The binder covers a mostly helical face of its target, a GIY-YIG nuclease family protein from Hyphomicrobiales. Greasy and small residues form the middle of this face, and positively charged side chains sit around it. The binder is a nanobody, a single antibody domain that reaches its target mainly through three loops, CDR1, CDR2 and CDR3. The structures and binding effects described here all come from computation; none was measured in a laboratory. Residues are numbered sequentially along each chain.

Target sequence: MFLDHDQFKPAAEMRLGRDKSSIRVTVTDPKVCELCEAVYVWITADGKPVRIGTCGASAGKRLLSYPGYINRSLAGHGGATPKWEALKWLGLLTAHGMLTAVVHQPEPALTAAGLIRPCLDIERRLIRQHRPLLNRSRQ

Starting nanobody: QVQLQESGGGLVQPGGSLRLSCAASGDVSSIAIMGWYRQSPGKQRELVATIFSNGLTDHVYSVKGRFTISRENAKNAWYLQMNSLKPEDTGVYYCHALLMTLDESWGQGTQVTVSS

The two are predicted to dock like this:
């Protein structure tokens, strides 16, 4: 059991595009995609974390941004997603068929700076615990 | 678990050819992605070519048209055909497998030296 599924809710799916050389993301739960200040995880069908991140204004906007970065890199253009990472996304989808994005919005905690949702601390902890393939900075 | 063993490296003159082999043993059916990487002296390991489980391939720009990754299913073997070799292709070449479990496996590396 990799994640506490009581805390993480499905929001979207990633699949191959029709040409099998690109990526698409579709929303499966619009209400979860509306969450702000949340932690998201791309998982395999058996729940294994592949990528962990955070969103600010909208989980859906962050999750739906993935095809743009990945497909730009697959097409040979530069950007934030290196080619070796884009190829790993494509290869995992080719082999697994799909990945699911699950989202957790933490409760605010009172701090000296006021009420803060500790998304970055949760993200950092989960990355250290799970060491997801696509959070590693090396090829 | 999957174990990978490279072979076929060596010394070759510029313009020459080499064929690298990667033999896989263990749970070979769990391999999702195979790749060849290389590490030149003083540089970081870099991707060279990738083959996916559906047979699609991709090659990095610097080797496109000169190198070809391929698979021989009957032998559980992967190859990197390297043609028109240049001195800048010199380095240690590693085969790499990404498994369905998201675990990775690396071979020991094989030296390729392109020198007159």
């Amino acid at each position: 059991m990799f994640l506490d599924h009581d805390q993480f809710k499905p929001a979207a799916e990633m699949r191959l595009g029709r040409d099998k050389s690109s990526i698409r993301v579709t929303v499966t739960d619009p209400k979860v995609c509306e969450l702000c200040e949340a932690v998201y995880v791309w998982i395999t069908a058996d729940g294994k974390p592949v990528r962990i991140g955070t969103c600010g204004a909208s989980a859906g906007k962050r999750l739906l941004s993935y095809p743009g970065y990945i497909n730009r890199s697959l097409a040979g253009h530069g950007g934030a997603t290196p080619k070796w990472e884009a190829l790993k996304w494509l290869g995992l989808l080719t082999a697994h068929g799909m990945l699911t994005a699950v989202v957790h919005q933490p409760e605010p905690a009172l701090t000296a700076a006021g009420l803060i949702r500790p998304c970055l601390d949760i993200e950092r902890r989960l990355i250290r615990q799970h060491r997801p393939l696509l959070n590693r900075s090396r090829q | 678990q999957v174990q990978l063993q490279e072979s076929g490296g060596g010394l070759v003159q510029p313009g020459g050819s080499l064929r690298l082999s990667c033999a896989a043993s263990g749970d070979v059916s769990s391999i999702a992605i195979m790749g060849w990487y290389r590490q030149s002296p003083g540089k970081q390991r870099e991707l060279v070519a990738t083959i996916f489980s559906n047979g699609l391939t991709d090659h990095v720009y610097s080797v496109k048209g000169r190198f070809t990754i391929s698979r021989e299913n009957a032998k559980n073997a992967w190859y990197l055909q390297m043609n028109s070799l240049k001195p800048e292709d010199t380095g240690v070449y590693y085969c790499h497998a990404l498994l369905m479990t998201l675990d990775e496996s690396w071979g020991q590396g094989t030296q390729v030296t392109v020198s007159s």

In the starting model, CDR3 did much of the work. Its Leu98 packed against target Leu92 and Leu133, Met100 against target Ala95 and His96, and Leu102 against target Lys48, Val50 and Leu92. Glu104 formed salt bridges with target Lys88 and Arg136. From CDR2, Phe52 lay on target Leu87, Leu90 and Gly91, Asn54 packed on target Thr94, and Asp58 paired with target Lys83. Ile33 in CDR1 packed on target Lys88 and Gly91. The framework added Tyr37 against target Gln139 and Leu47 against target Trp84.

The first design carried S53R. Ser53, in CDR2, made only slight contact with target Thr94 and Ala95. The mutation was computed to be neutral, so the starting nanobody remained the best design so far. Arg53 packed on target Ala95, but no charged partner appeared for it, which may be why the added bulk brought no clear gain.

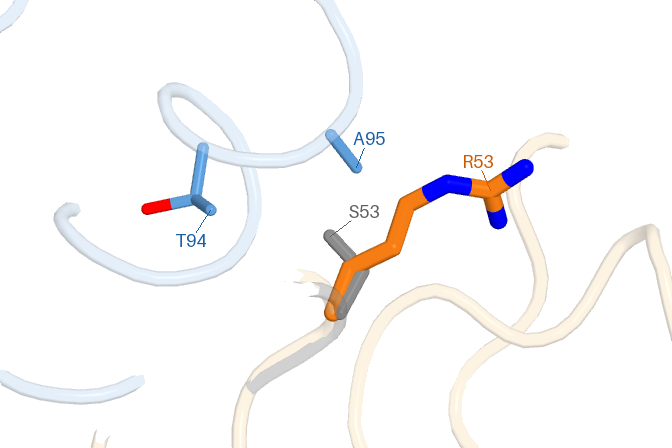
S53R in CDR2 near target Thr94 and Ala95, with the old side chain in gray, the new one in orange and target residues in blue. In every panel, a dashed line is a polar contact in that particular model; the text goes by what most predictions agree on, which may be fewer bonds.

The next design combined A32L + S53L + D103E. Ala32 in CDR1 grazed target Ala95, Ser53 lightly met target Thr94 and Ala95, and Asp103 in CDR3 had no lasting contact with the target. Together the mutations were expected to hurt badly, and they were dropped. The model no longer placed the binder reliably, so no new contacts can be read. Two larger, greasy side chains beside the small target Ala95 may have crowded the interface, though the combination cannot show which mutation did the harm.

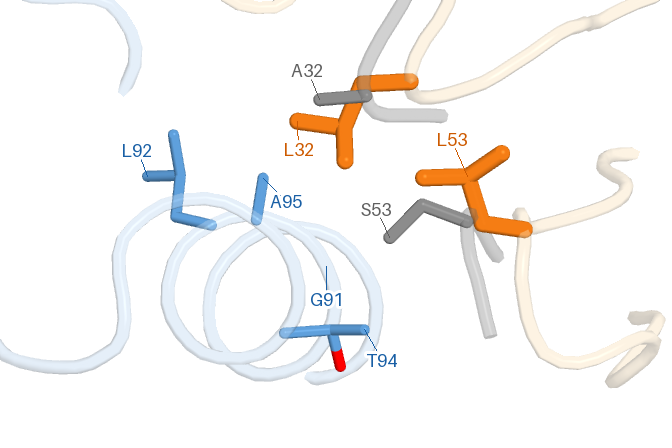
A32L and S53L near target Gly91, Leu92, Thr94 and Ala95.

A32E + M100I + E104F followed. Ala32 made its light contact with target Ala95, while Met100 packed on target Ala95 and His96 and also hydrogen-bonded to His96 through its backbone. Glu104 held target Lys88 and Arg136 by charge and packed on Leu133. Predicted binding was far weaker, and the starting nanobody stayed in place. No dependable arrangement emerged. Phe104 has no charge to offer the two basic target residues, a likely contributor, but the three effects cannot be separated.

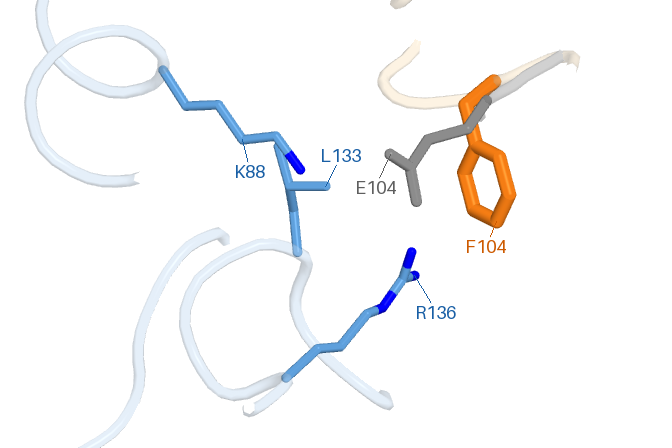
E104F, laid onto the earlier pose, beside target Lys88, Leu133 and Arg136.

T50W + N54H + T101A came next. Thr50, in CDR2, brushed target Leu87; Asn54 packed on target Thr94; and Thr101, in CDR3, gave a backbone hydrogen bond to target Lys48. This set was computed to be strongly unfavorable and was not kept. With the binding position uncertain, the fate of those contacts is unknown. Trp50 is much larger than Thr and may not have fitted, but either of its companions could also have contributed.

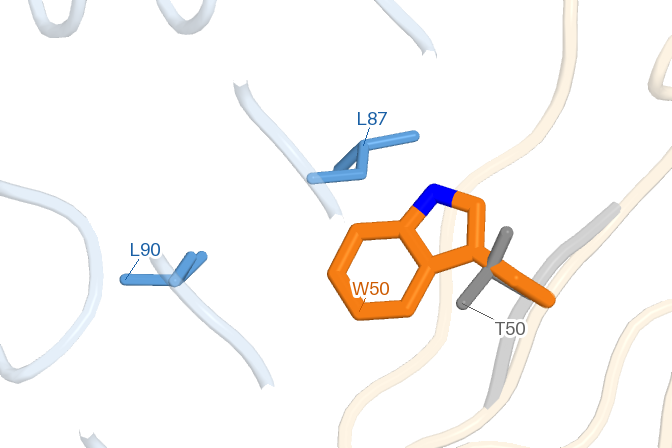
T50W, laid onto the earlier pose, near target Leu87 and Leu90.

Thr101 was then changed alone, as T101S, with its backbone hydrogen bond to target Lys48 as the contact at stake. The mutation was expected to enhance affinity, and it was carried forward into the best design so far. Ser101 kept the same backbone bond. The listed contacts therefore do not explain the gain; all that is certain is that Ser is slightly smaller and still polar.

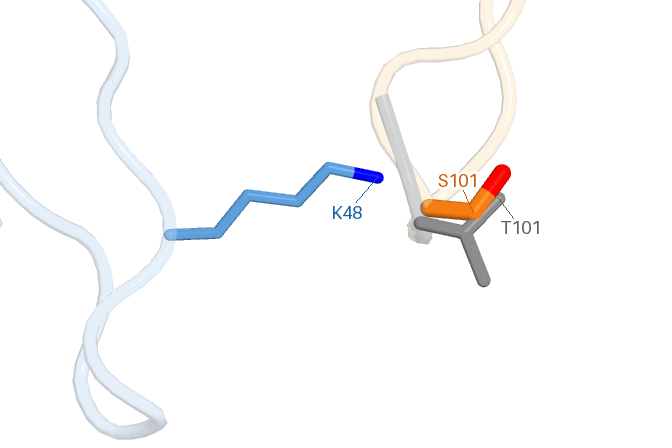
T101S in CDR3 beside target Lys48.

On that background, M34I + L56F + L102A was modelled. Met34 in CDR1 had no steady target contact, and Leu56 in CDR2 only grazed target Lys20. Leu102 in CDR3 packed on target Thr44, Lys48, Val50 and Leu92. The combination was expected to reduce affinity sharply, leaving the T101S design as the best so far. The binder could not be placed with confidence. Shrinking Leu102 to Ala probably gave up much of its greasy packing, although the other two mutations are not cleared.

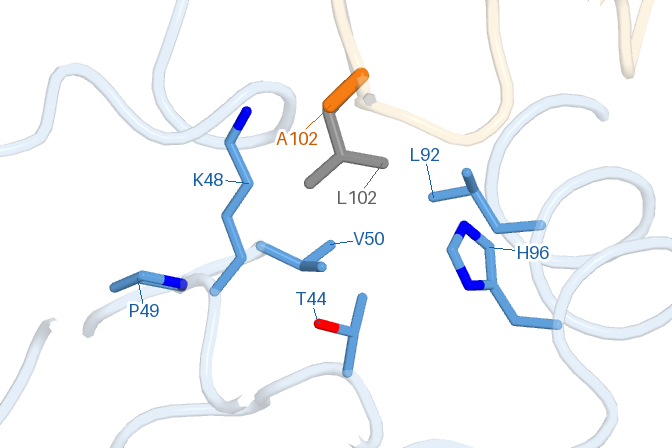
L102A, laid onto the earlier pose, among target Thr44, Lys48, Pro49, Val50, Leu92 and His96.

A32L + I33Q + S53A altered two neighbors in CDR1 and one residue in CDR2. Ala32 and Ser53 touched target Ala95 lightly, with Ser53 also near Thr94, while Ile33 packed on target Lys88 and Gly91. Predicted binding fell far below that of the best design so far, which was retained. No trustworthy contacts remained to compare. Replacing greasy Ile33 with polar Gln may have weakened the packing, but the blame could be shared.

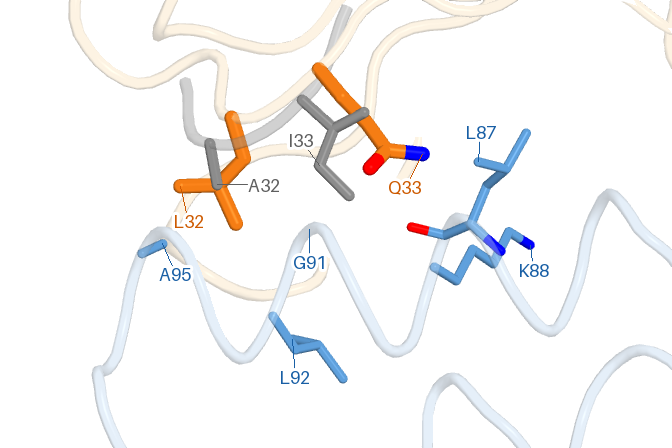
A32L and I33Q near target Leu87, Lys88, Gly91, Leu92 and Ala95.

M100S was tested by itself. Met100 supplied both side-chain packing on target Ala95 and His96 and a backbone hydrogen bond to His96. The single mutation was computed to be highly unfavorable, so Met100 stayed. The model lost a clear binding position. Ser is shorter and more polar than Met, and the likely cost was the greasy contact with this part of the helix.

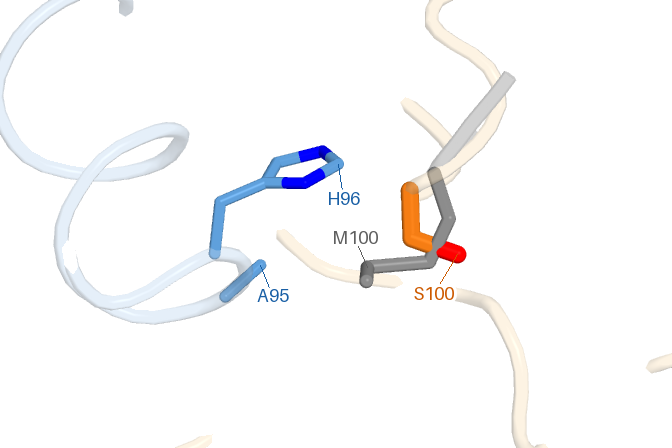
M100S in CDR3 next to target Ala95 and His96.

F52Q + S53N + M100Y changed three positions around the same helical surface. Phe52 packed on target Leu87, Leu90 and Gly91, Ser53 lightly touched target Thr94 and Ala95, and Met100 made the contacts just described. Binding was predicted to be much weaker, and none of the three was kept. Again the pose was unreliable. Exchanging aromatic Phe52 for polar Gln beside two target leucines is a plausible source of loss, not a proven one.

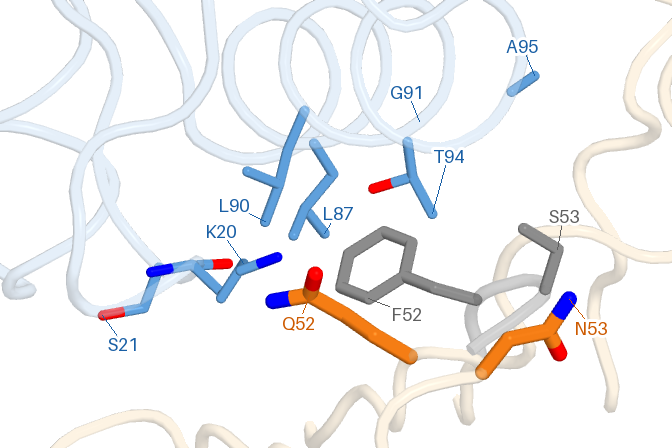
F52Q and S53N near target Lys20, Ser21, Leu87, Leu90, Gly91, Thr94 and Ala95.

The next design joined A32W + T50L + E104M. Ala32 and Thr50 made only slight contact, with target Ala95 and Leu87 respectively, whereas Glu104 bridged target Lys88 and Arg136 and packed on Leu133. The set was expected to hurt severely and was set aside. No settled interface remained to inspect. Met104 could still offer greasy contact but not negative charge, so loss of the salt bridges is one reasonable suspect among the three changes.

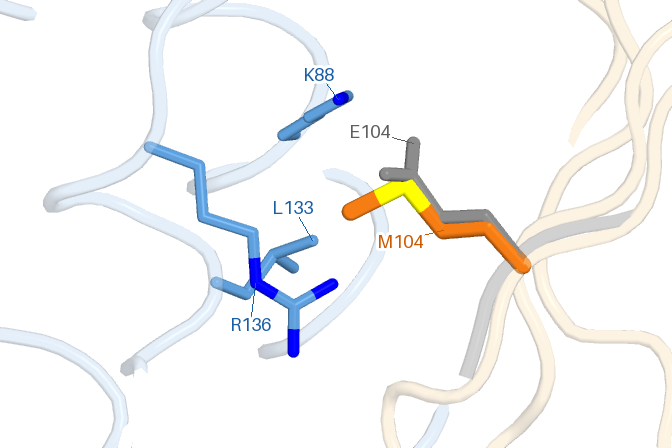
E104M, laid onto the earlier pose, beside target Lys88, Leu133 and Arg136.

A32V + L56A + E104Q revisited Glu104 and its two charged partners, along with Ala32 near target Ala95 and Leu56 near target Lys20. It too was computed to be far less favorable than the best design so far, which was unchanged. The model gave no firm position for the binder. Gln is close to Glu in size but neutral, which again fits a need for charge here, with the same caution about the accompanying mutations.

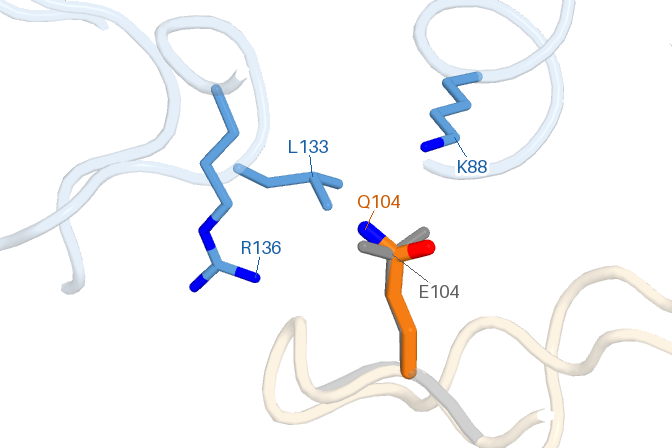
E104Q, laid onto the earlier pose, beside target Lys88, Leu133 and Arg136.

I33L + L56F + D103E began from Ile33 packed on target Lys88 and Gly91, Leu56 just touching target Lys20, and Asp103 without a steady partner. Predicted binding was far stronger, and all three mutations joined T101S in the best design so far. Leu33 packed on Gly91 alone, Phe56 now packed on Lys20, and Glu103 still had no steady contact. Elsewhere, Leu98 gained packing on target Lys88 while Leu47 lost Trp84. The larger aromatic ring at position 56 may have helped, but credit belongs to the set: L56F and D103E had each also appeared in designs that fared badly.

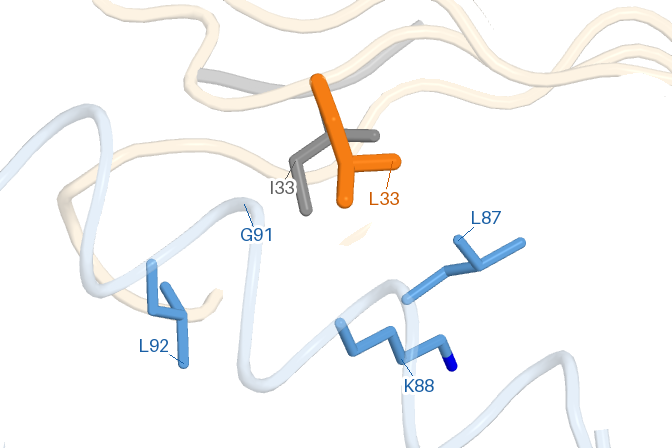
I33L in CDR1 near target Leu87, Lys88, Gly91 and Leu92.

N54W + D58L + L102D was built on this improved design. Asn54 packed on target Thr94, Asp58 paired with target Lys83 and packed on Leu87, and Leu102 sat among target Thr44, Lys48, Val50 and Leu92. The mutations were expected to reduce affinity greatly, and they were not carried forward. The binding position became uncertain. Asp102 would put a charge where a greasy side chain had packed, a probable problem, though D58L also removed a charge that had a partner.

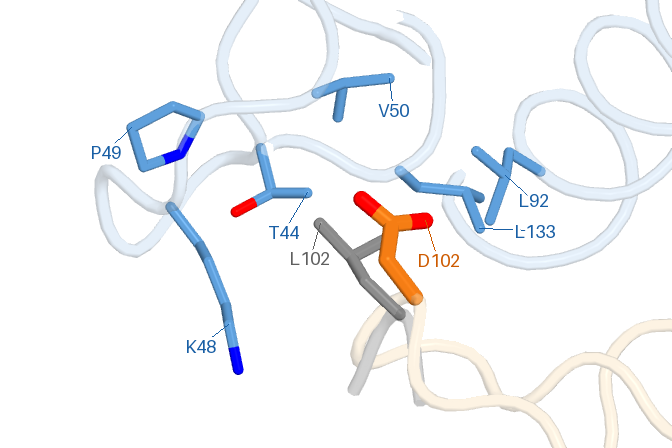
L102D, laid onto the earlier pose, near target Thr44, Lys48, Pro49, Val50, Leu92 and Leu133.

D58L was then examined alone, putting the salt bridge to target Lys83 and the packing on Leu87 to the test. Predicted binding was much weaker, and Asp58 was retained. Here the pose could be read: Leu58 still packed on Leu87, but the salt bridge was gone, as was the backbone hydrogen bond from Ser101 to target Lys48. Losing the negative charge opposite Lys83 is the likeliest reason.

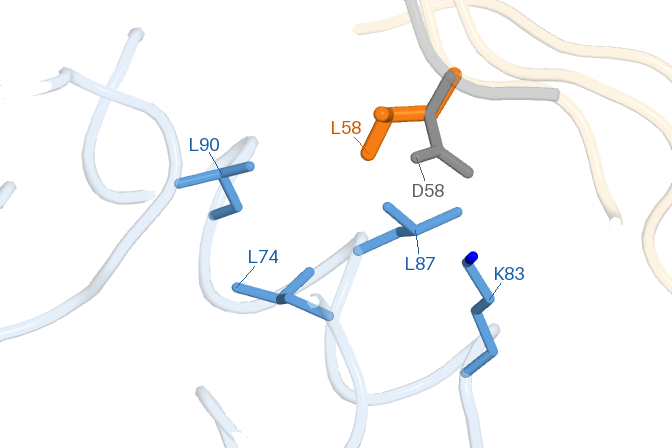
D58L in CDR2 near target Leu74, Lys83, Leu87 and Leu90.

A32Q changed only Ala32, which now lightly met target Gly91, Leu92 and Ala95. This single mutation was computed to be strongly unfavorable, and Ala32 stayed. Gln32 packed on Ala95 and hydrogen-bonded to target His96, while Leu47 regained Trp84, and the backbones of Arg45 and Leu102 bonded to target Arg138 and Arg136. Yet Leu33 lost Gly91, and Leu98 lost both Lys88 and Leu92. The larger polar side chain probably disturbed its greasy neighbors at a cost the new bonds did not repay.

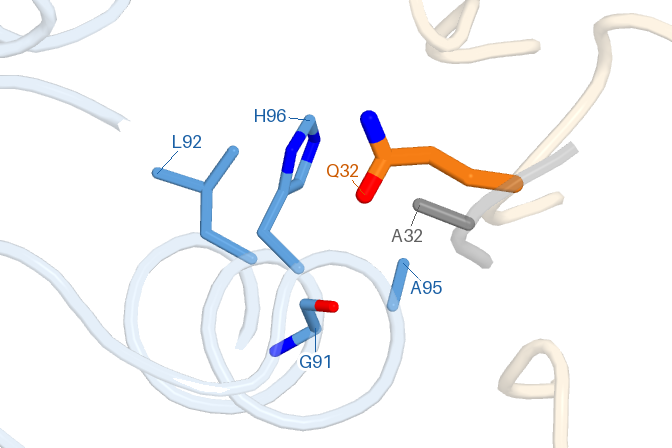
A32Q in CDR1 near target Gly91, Leu92, Ala95 and His96.

A32S made a smaller change at the same position, with the same light contacts at stake. It was expected to hurt, though less severely than A32Q, and Ala was kept. Ser32 still grazed Gly91 and Ala95, but not Leu92, and Leu33 again lost its packing on Gly91. Even modest added polarity seems unwelcome in this greasy patch.

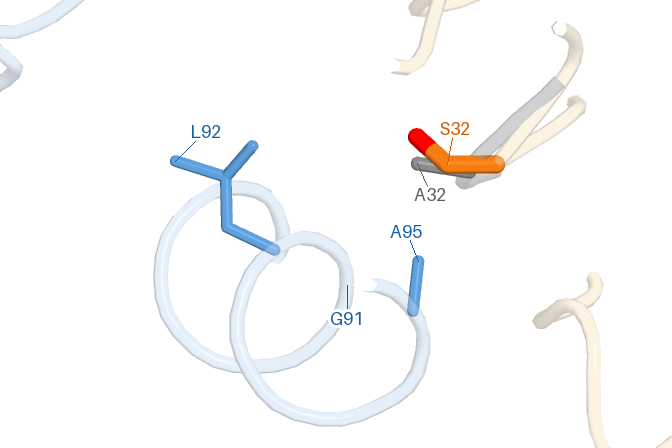
A32S in CDR1 near target Gly91, Leu92 and Ala95.

The best design overall was therefore the nanobody carrying I33L + L56F + T101S + D103E, with predicted binding far stronger than that of the starting design.

Final nanobody: QVQLQESGGGLVQPGGSLRLSCAASGDVSSIALMGWYRQSPGKQRELVATIFSNGFTDHVYSVKGRFTISRENAKNAWYLQMNSLKPEDTGVYYCHALLMSLEESWGQGTQVTVSS

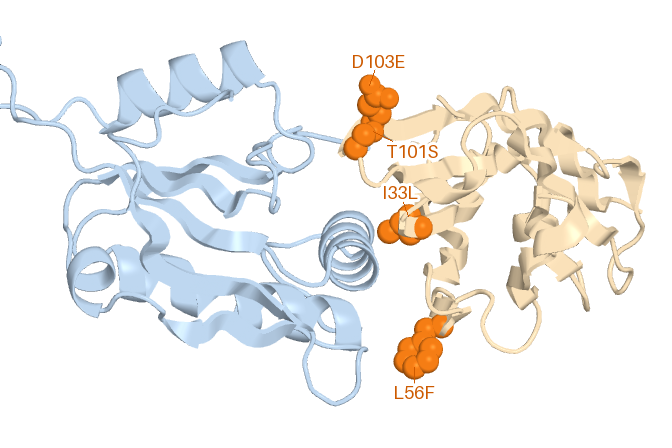
The whole final complex, with the target in pale blue, the binder in pale orange and the changed side chains as orange spheres.

The predictions favor a binder that matches this target's greasy helix and its basic rim separately. Against the helix, they favor keeping Met100 for target Ala95 and His96; Ser failed there alone, while Ile and Tyr failed only in combinations. Phe52 over Leu87, Leu90 and Gly91, and Leu102 near Val50 and Leu92, also look worth keeping greasy, though their replacements were never tested alone. Position 32 is best left as small, nonpolar Ala: Gln and Ser each hurt alone, and every larger residue tried there came in a failing set.

Around the rim, negative charge is favored. Asp58 opposite Lys83 has the clearest support, from a single mutation. Glu104 opposite Lys88 and Arg136 is a sensible residue to preserve, but all its replacements came with other changes. At position 101, Ser was favored over Thr for reasons the contacts do not reveal. Leu33, Phe56 and Glu103 are best kept together until each has been tested alone. Arg53 appeared tolerable but unhelpful. Above all, the predictions advise against trading greasy contacts for polar ones at the helix, or giving up acidic residues that already face a basic partner.